# Lab notebook: a three-helix minibinder on a loop phenylalanine

The most distinctive residue of this site is a phenylalanine in a target loop, with an aspartate just before it and a glycine just after. The target is pyruvate synthase from Chloroflexota, and the chain used here may be one domain of it.

Target sequence: MLNVGRRSNLDTQLPIEVRWHGRGGQGVVTASRILASAALKGGYYLQSLPDFGAERSGAPIAAYTRISETPPIDRGPVYEPDAVIVLDASLIGQVDVETGLTPAGTIIVNTDDPNAPALRRLKLTVGQQLWTVDASQIAVSLIKRNVPNTPILGVFARSVPVLDIDTMSHALEELMSETFPPPIVKANLKALQLGHDNAVKVEVAANV

Starting binder, 69 residues: SDDDEGSEEGAAKVDMAMKYLIRMLVVDPSKVPEKVLDYQREQLREQVKDPEYRKRIYKEAQEYFESKQ

The two are predicted to dock like this:
């Protein structure tokens, strides 16, 4: 029996629903635009929500991205994400970031420690995946700003392979070149690649 | 007419904002299927109806196109 999974992160089936958790100023909007461009280049429909108000300073925010072979008609929040991206690990425990994650879903956390106590608060089950990267350190080292959005997109490309790293890189380069000088664009390309390469998959313990 | 003239100025600003927003999603839209672009244009038009978002986008679009002159 062929097991052709629908909405499976492991076999790249569409549609894919992504929920973002971050704080204002962490680049959720910019990351969403890069992902949107990459999806459009792949010939997919894209929806990003909310498109305004999500960048309020310092407060916890959630955003949503849908990538589909057909036009999305649902305009509400993503309640059962296939992927969750956590740009700020301090949100774990403050917000139930893992709520509704599908049984085969992936959660990505920006943290310098894949064994951090905060990660133990995530209520994950076997079949779900946890990936981490120190996106903040990569961003500070390469971009000179603690805006972890670009490196964490690299983790997304690796852990949720609906769009490959080359497509993400081309979208990033094209979009950022419209407004940023070449050294900044190059630093972000390196940050994207390093996020992809340095991603750590953390073992999810059996229900104990 | 679609420059700085009264109600035509308002329509020209919307047109400018839409061109900017599409450019910020895809530099070469000829490589994207037209059905997908039409869907994205519809979504962007709905977003621009929000006054606070529109105000920000008008400023960004104006600065972007002036930098290209």

Every structure below is a model, and every statement about binding is a forecast resting on a score computed from that model. Nothing was measured, so whether any of these designs binds is unknown.

The phenylalanine is target F52, between D51 and G53. Beside it run a strand with Y45, L46 and Q47, a loop with P71 and P72, and R75. A helix offers R33, A36, S37, L40 and K41, and another brings the acids E174 and E178. In the starting model, binder helix 1 and the loop after it lay near the two target helices. Helix 2 covered the strand and prolines, and helix 3 reached F52 through Y53.

## Trial 1: V36A

The change was V36A, on binder helix 2. V36 had rested against target Y44 and Y45.

The variant ranked far worse than the starting design, which was kept. The model gave no dependable placement, so A36's contacts could not be read. Alanine is smaller than valine, and it probably left too little nonpolar surface against the two tyrosines.

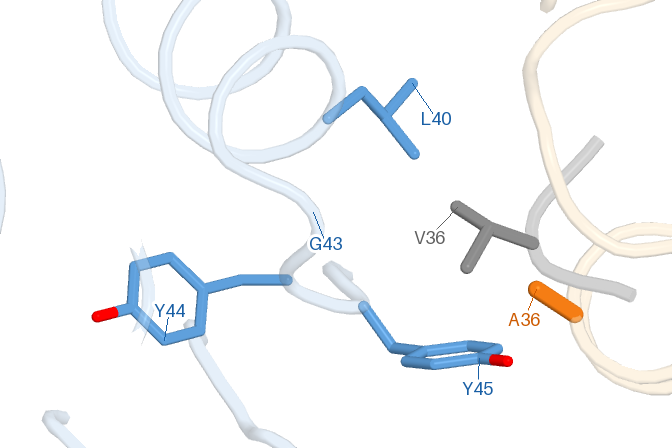
V36A, with the old side chain in gray, the new one in orange, and target L40, G43, Y44 and Y45 in blue. In every panel, a dashed line is a polar contact in that particular model; the text goes by what most predictions agree on, which may be fewer bonds.

## Trial 2: Y39R

One helical turn further along helix 2, the change was Y39R. The tyrosine had lain against target Y45, P71 and P72, and its side chain had hydrogen-bonded to the backbone of P72.

Predicted affinity was far lower, and the starting design stayed in place. No reliable pose emerged for R39. Arginine is long and can hydrogen-bond, but it has no aromatic ring, which was likely the costly loss beside a tyrosine and two prolines.

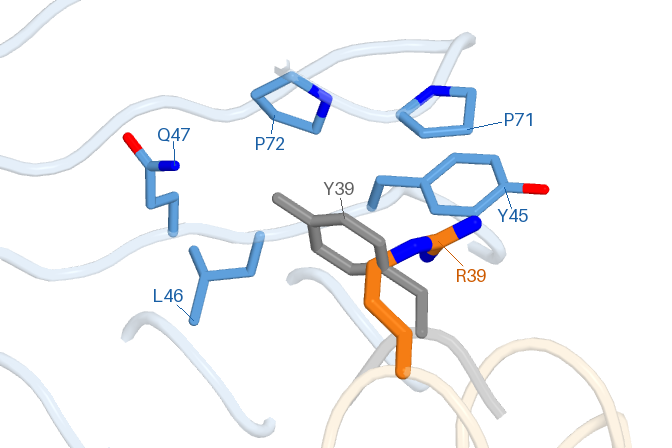
Y39R laid onto the earlier design's pose, with target Y45, L46, Q47, P71 and P72.

## Trial 3: Q43L

The change was Q43L, also on helix 2. Q43 had only grazed target Q47 and R75.

This variant ranked better and became the best design so far. L43 now sat firmly against both Q47 and R75, and the neighboring binder residue E42 formed a salt bridge with R75. Leucine's nonpolar side chain probably suited this spot by covering the carbon-rich parts of those two target residues.

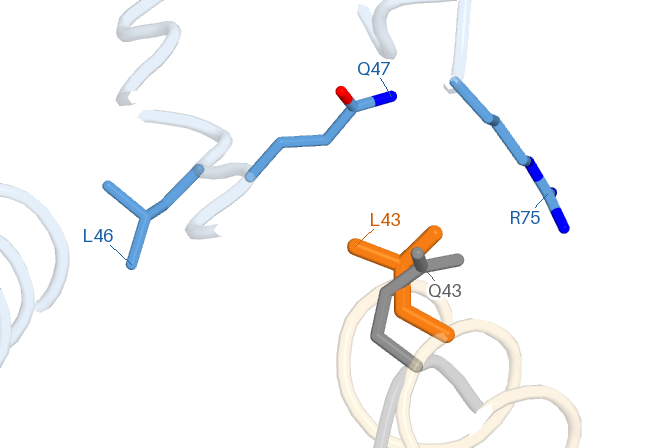
Q43L beside target L46, Q47 and R75.

## Trial 4: Y39Q

With L43 carried forward, position 39 was changed again, this time as Y39Q. In the current model Y39 kept its earlier contacts and also hydrogen-bonded to target Q47.

The result ranked far worse than the best design so far, and the change was dropped. Q39 could not be placed with any confidence. Glutamine can still hydrogen-bond, so the likelier loss was again the aromatic ring.

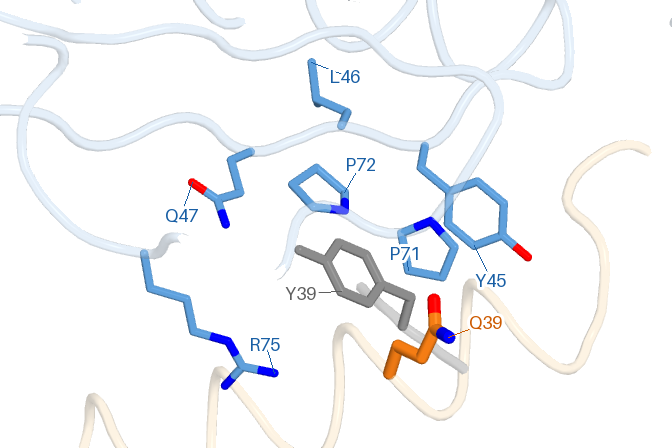
Y39Q laid onto the earlier design's pose, with target Y45, L46, Q47, P71, P72 and R75.

## Trial 5: Y53N

The change was Y53N, on binder helix 3. Y53 had been stacked close to target F52.

Predicted affinity fell far below that of the best design so far, which was retained. The model did not settle on a usable position for N53. Asparagine is small and polar, so it was probably a poor partner for an exposed phenylalanine.

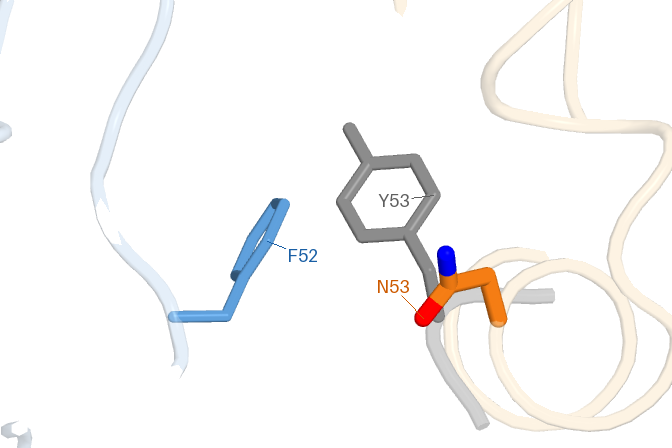
Y53N laid onto the earlier design's pose, with target F52.

## Trial 6: V32Y

The change was V32Y, in the binder loop between helices 1 and 2. V32 had made nonpolar contact with target L40.

The variant ranked far worse, and V32 was kept. No trustworthy contacts could be assigned to Y32. Tyrosine is much bulkier than valine, and the likely problem was a lack of room for it here.

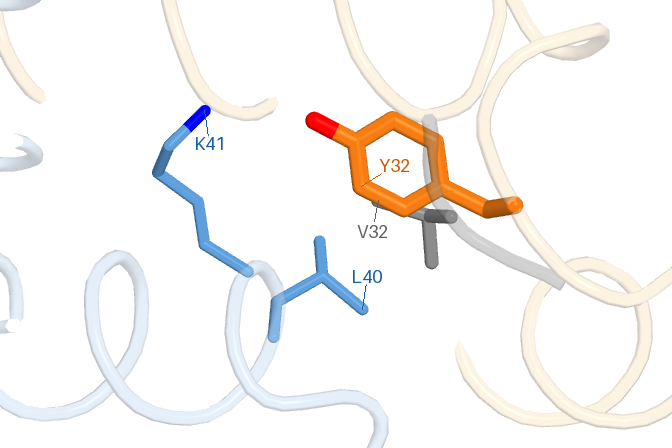
V32Y beside target L40 and K41.

## Trial 7: L25K and L43S

Two changes were made together: L25K on helix 1 and L43S on helix 2. L25 had touched target L40, while its backbone hydrogen-bonded to S37. L43 had covered Q47 and R75.

The pair ranked far worse than the best design so far, so neither change was carried forward. Neither new residue had a dependable pose. Serine is small and polar and would be expected to give up the cover that leucine had provided, but this trial could not separate the two changes.

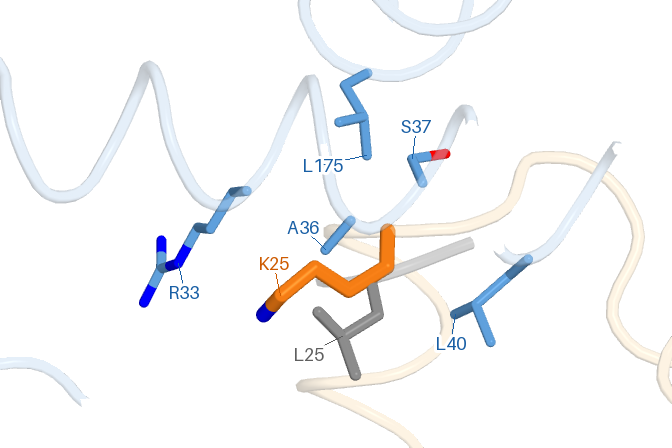
L25K laid onto the earlier design's pose, with target R33, A36, S37, L40 and L175.

## Trial 8: Y39V

The change was Y39V. Y39 still touched target Y45, P71 and P72, with side-chain hydrogen bonds to Q47 and to the backbone of P72.

Predicted affinity was far lower, and the tyrosine stayed. V39 had no reliable placement. Valine is nonpolar but small, with neither ring nor hydroxyl, so being greasy was apparently not enough at this position.

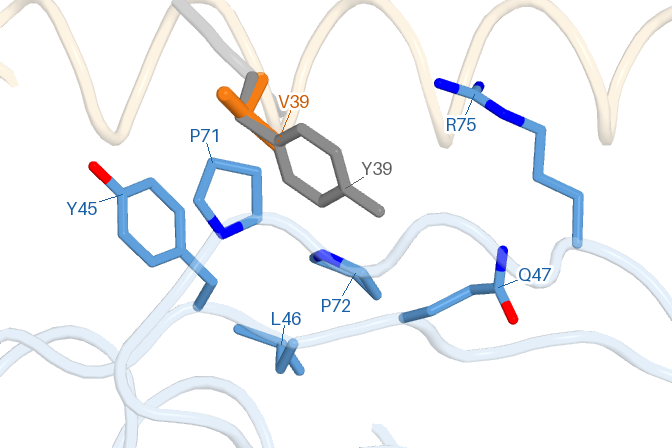
Y39V beside target Y45, L46, Q47, P71, P72 and R75.

## Trial 9: R23I and Y39I

The two changes were R23I on helix 1 and Y39I on helix 2. R23 had held a salt bridge with target E178, and Y39 had its usual contacts with Y45, Q47, P71 and P72.

Together they ranked far worse, and the best design so far was unchanged. The model offered no firm position for either isoleucine. R23I removed a positive charge facing an acid and Y39I removed a ring, so either could have contributed. Their shares remain unknown.

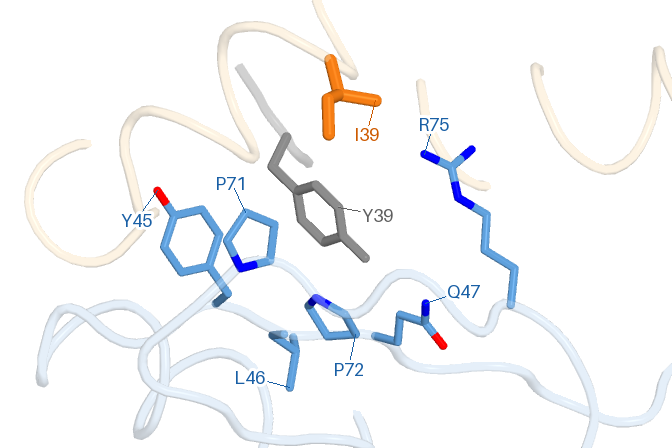
Y39I laid onto the earlier design's pose, with target Y45, L46, Q47, P71, P72 and R75.

## Trial 10: Q40M

The change was Q40M, next to Y39 on helix 2. Q40 had touched target L40, and its side chain had hydrogen-bonded to the backbone of L46.

This ranked far worse than the best design so far, and Q40 was kept. M40's contacts could not be read from the model. Methionine is similar in length but has no amide group, so the lost hydrogen bond to the strand was the probable cost.

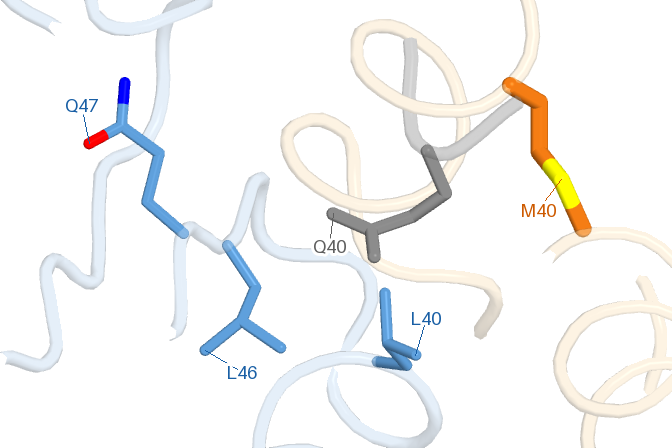
Q40M laid onto the earlier design's pose, with target L40, L46 and Q47.

## Trial 11: L25K and K35R

The paired changes were L25K on helix 1 and K35R on helix 2. L25 had touched target L40, with its backbone bonded to S37. K35 had only brushed Y45.

The pair ranked better and became the best design so far. K25 lay along A36 and L40, kept the backbone bond to S37, and formed a salt bridge with D51. R35 lay against Y45, and its side chain bonded to the backbone of G43. Elsewhere, Y53 gained a hydrogen bond to D51, and binder I57 and E60 met F52. Positive charge near D51 may have helped, though credit could not be divided. Trial 7's failure therefore cannot be pinned on L25K.

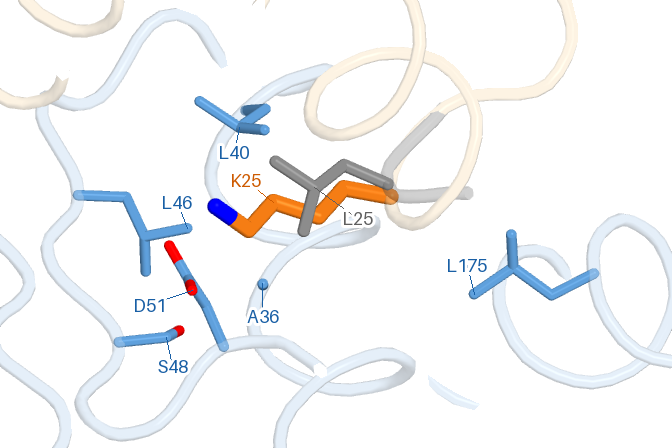
L25K beside target A36, L40, L46, S48, D51 and L175.

## Trial 12: Q40T

With K25 and R35 in place, the change was Q40T. Q40 still touched target L40 and bonded through its side chain to the backbone of L46.

Predicted affinity dropped far below the best design so far, and Q40 remained. T40 was not placed confidently. Threonine is polar but shorter, so it probably could not replace glutamine's reach to the strand.

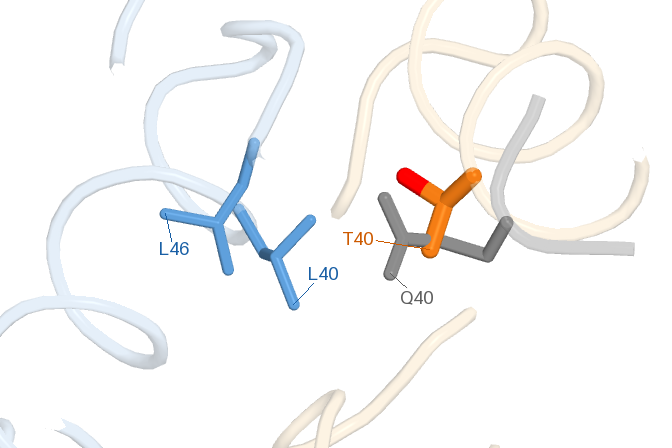
Q40T laid onto the earlier design's pose, with target L40 and L46.

## Trial 13: M24D

The change was M24D, on helix 1. M24 had lain against target R33.

The variant ranked worse, and M24 was kept. D24 still touched R33 and added a salt bridge with it. Binder Y20 also met F52 and L21 met D51, but E42 lost its salt bridge with R75. That loss may have offset the new charge pair, though the contacts do not settle the matter.

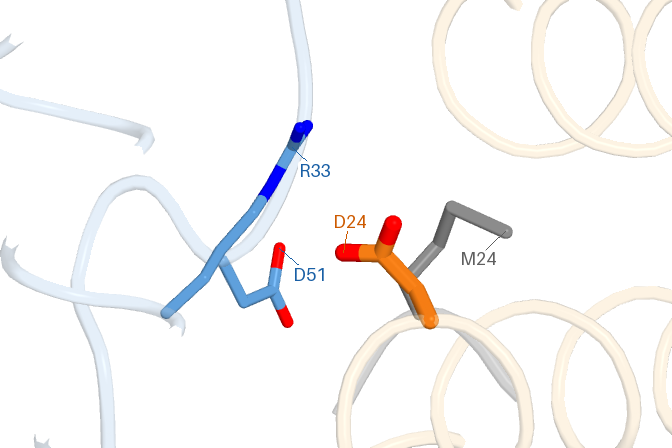
M24D beside target R33 and D51.

## Trial 14: L21F

The change was L21F, on helix 1. L21 had made only marginal contact with target D51 and F52.

It ranked far better and became the best design so far. F21 itself made just a light contact with D51. Other binder residues gained more: M24 met D51, V27's backbone bonded to E174, and K68's side chain bonded to the backbone of E178. V26 lost its contact with L40. The direct contacts of F21 do not explain so large a gain.

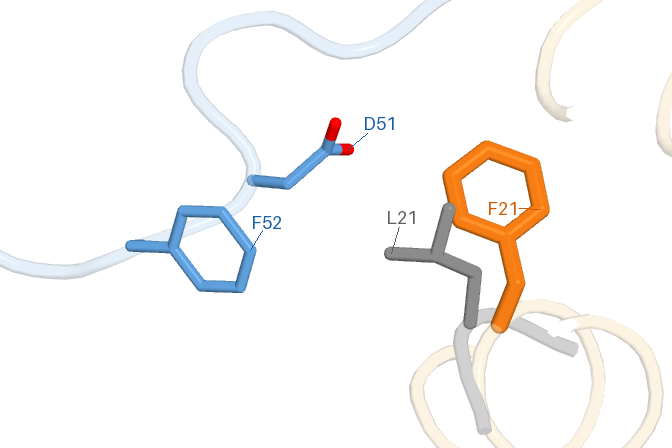
L21F beside target D51 and F52.

## Trial 15: K31D

With F21 carried forward, the change was K31D, in the loop between helices 1 and 2. K31 had no steady contact with the target.

The variant ranked about the same, so the best design so far was left as it was. D31 came within light reach of target K41, D28's backbone bonded to K41, and V32 touched it too. Against that, M24 and Y53 lost packing against D51, and Y39 lost packing against Q47. Opposite charges may have drawn the loop toward K41, with little net effect.

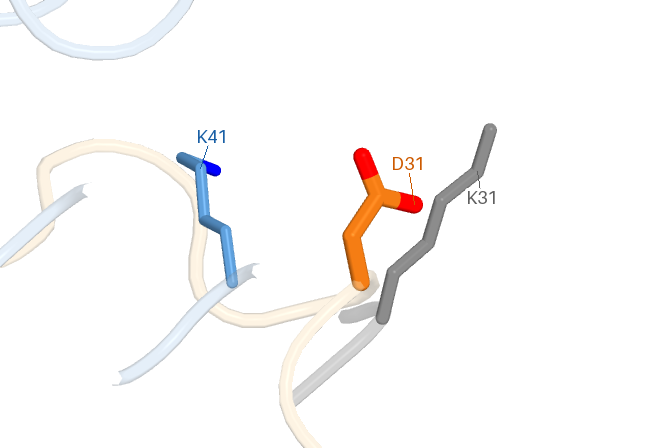
K31D beside target K41.

## Trial 16: R56P

The change was R56P, on helix 3. R56 had touched target F52 and formed a salt bridge with E55.

It ranked worse, and R56 was retained. P56 still touched F52 but had no charge to offer E55. F21 met D51 more closely, V26 regained L40, and E60 bonded through its side chain to the backbone of G53. Y53, however, lost both its hydrogen bond and its packing with D51. Losing the charge pair with E55 was a likely part of the cost.

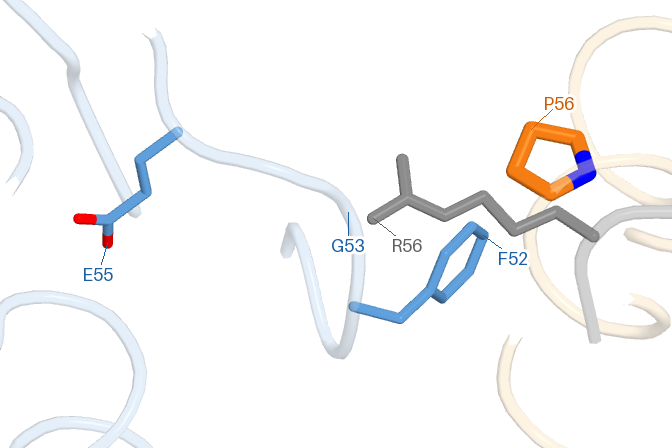
R56P beside target F52, G53 and E55.

## Trial 17: M24Y and D28H

The changes were M24Y on helix 1 and D28H in the loop after it. M24 had touched target R33 and D51, and D28's backbone had bonded to E174.

The pair ranked far worse, and neither change was kept. No dependable pose was found for Y24 or H28. Both new side chains are bulkier than the old ones, which may have crowded this edge, but the trial did not show which one mattered.

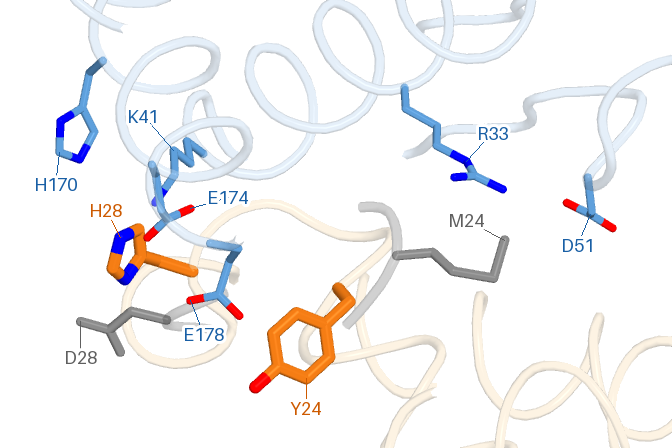
M24Y and D28H laid onto the earlier design's pose, with target R33, K41, D51, H170, E174 and E178.

## Trial 18: K25A and Y53R

The changes were K25A on helix 1 and Y53R on helix 3. K25 had lain along target A36 and L40, with its backbone bonded to S37. Y53 had touched D51 and F52 and hydrogen-bonded to D51.

Predicted affinity was far lower, and the best design so far stood. Neither new residue could be placed reliably. Alanine shortened one contact and arginine removed an aromatic ring. Y53N had also failed alone, so the loss of Y53 was a plausible contributor, but the shares were not separated.

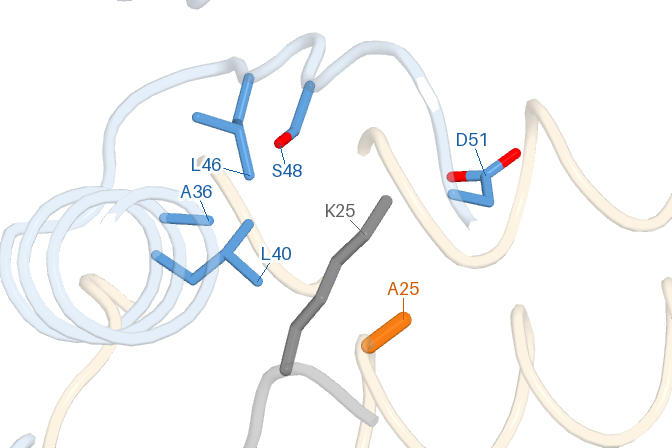
K25A laid onto the earlier design's pose, with target A36, L40, L46, S48 and D51.

## The final design

The overall best was the design from trial 14, carrying L21F, L25K, K35R and Q43L. It ranked far better than the start.

Final binder: SDDDEGSEEGAAKVDMAMKYFIRMKVVDPSKVPERVLDYQRELLREQVKDPEYRKRIYKEAQEYFESKQ

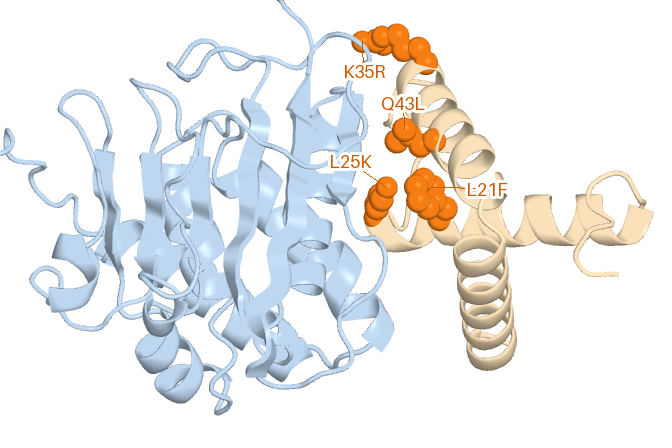
The whole final complex, with the target in pale blue, the binder in pale orange, and side chains that differ from the start as orange spheres.

## What this target wants from a binder

The predictions favor an aromatic side chain at binder position 39, against target Y45, P71 and P72. Arginine, glutamine and valine each failed there alone, and isoleucine failed alongside R23I. They also favor tyrosine at 53, facing F52 and D51: asparagine failed alone, and arginine failed in a pair.

Position 40 favors glutamine, long enough and polar enough to bond to the backbone of L46. Methionine and threonine both fell short. Valine suits position 36 better than alanine, and position 32 better than tyrosine. At 43, leucine improved on glutamine over Q47 and R75; serine's failure there came with a second change.

Charge is best matched to the target's own. R56 facing E55 was favored over proline, and R23 facing E178 is sensible, though it was never tested alone. Lysine at 25 and arginine at 35 helped as a pair. The modelled salt bridge from K25 to D51 was absent from the final model, so it is weak ground for a rule. Nor is a new salt bridge always a gain, as M24D showed.

Phenylalanine at 21 brought a large predicted gain that its own contacts do not explain. Position 31 tolerated lysine or aspartate about equally. The changes to avoid are those that strip the rings from 39 and 53, shorten Q40, or trim V36.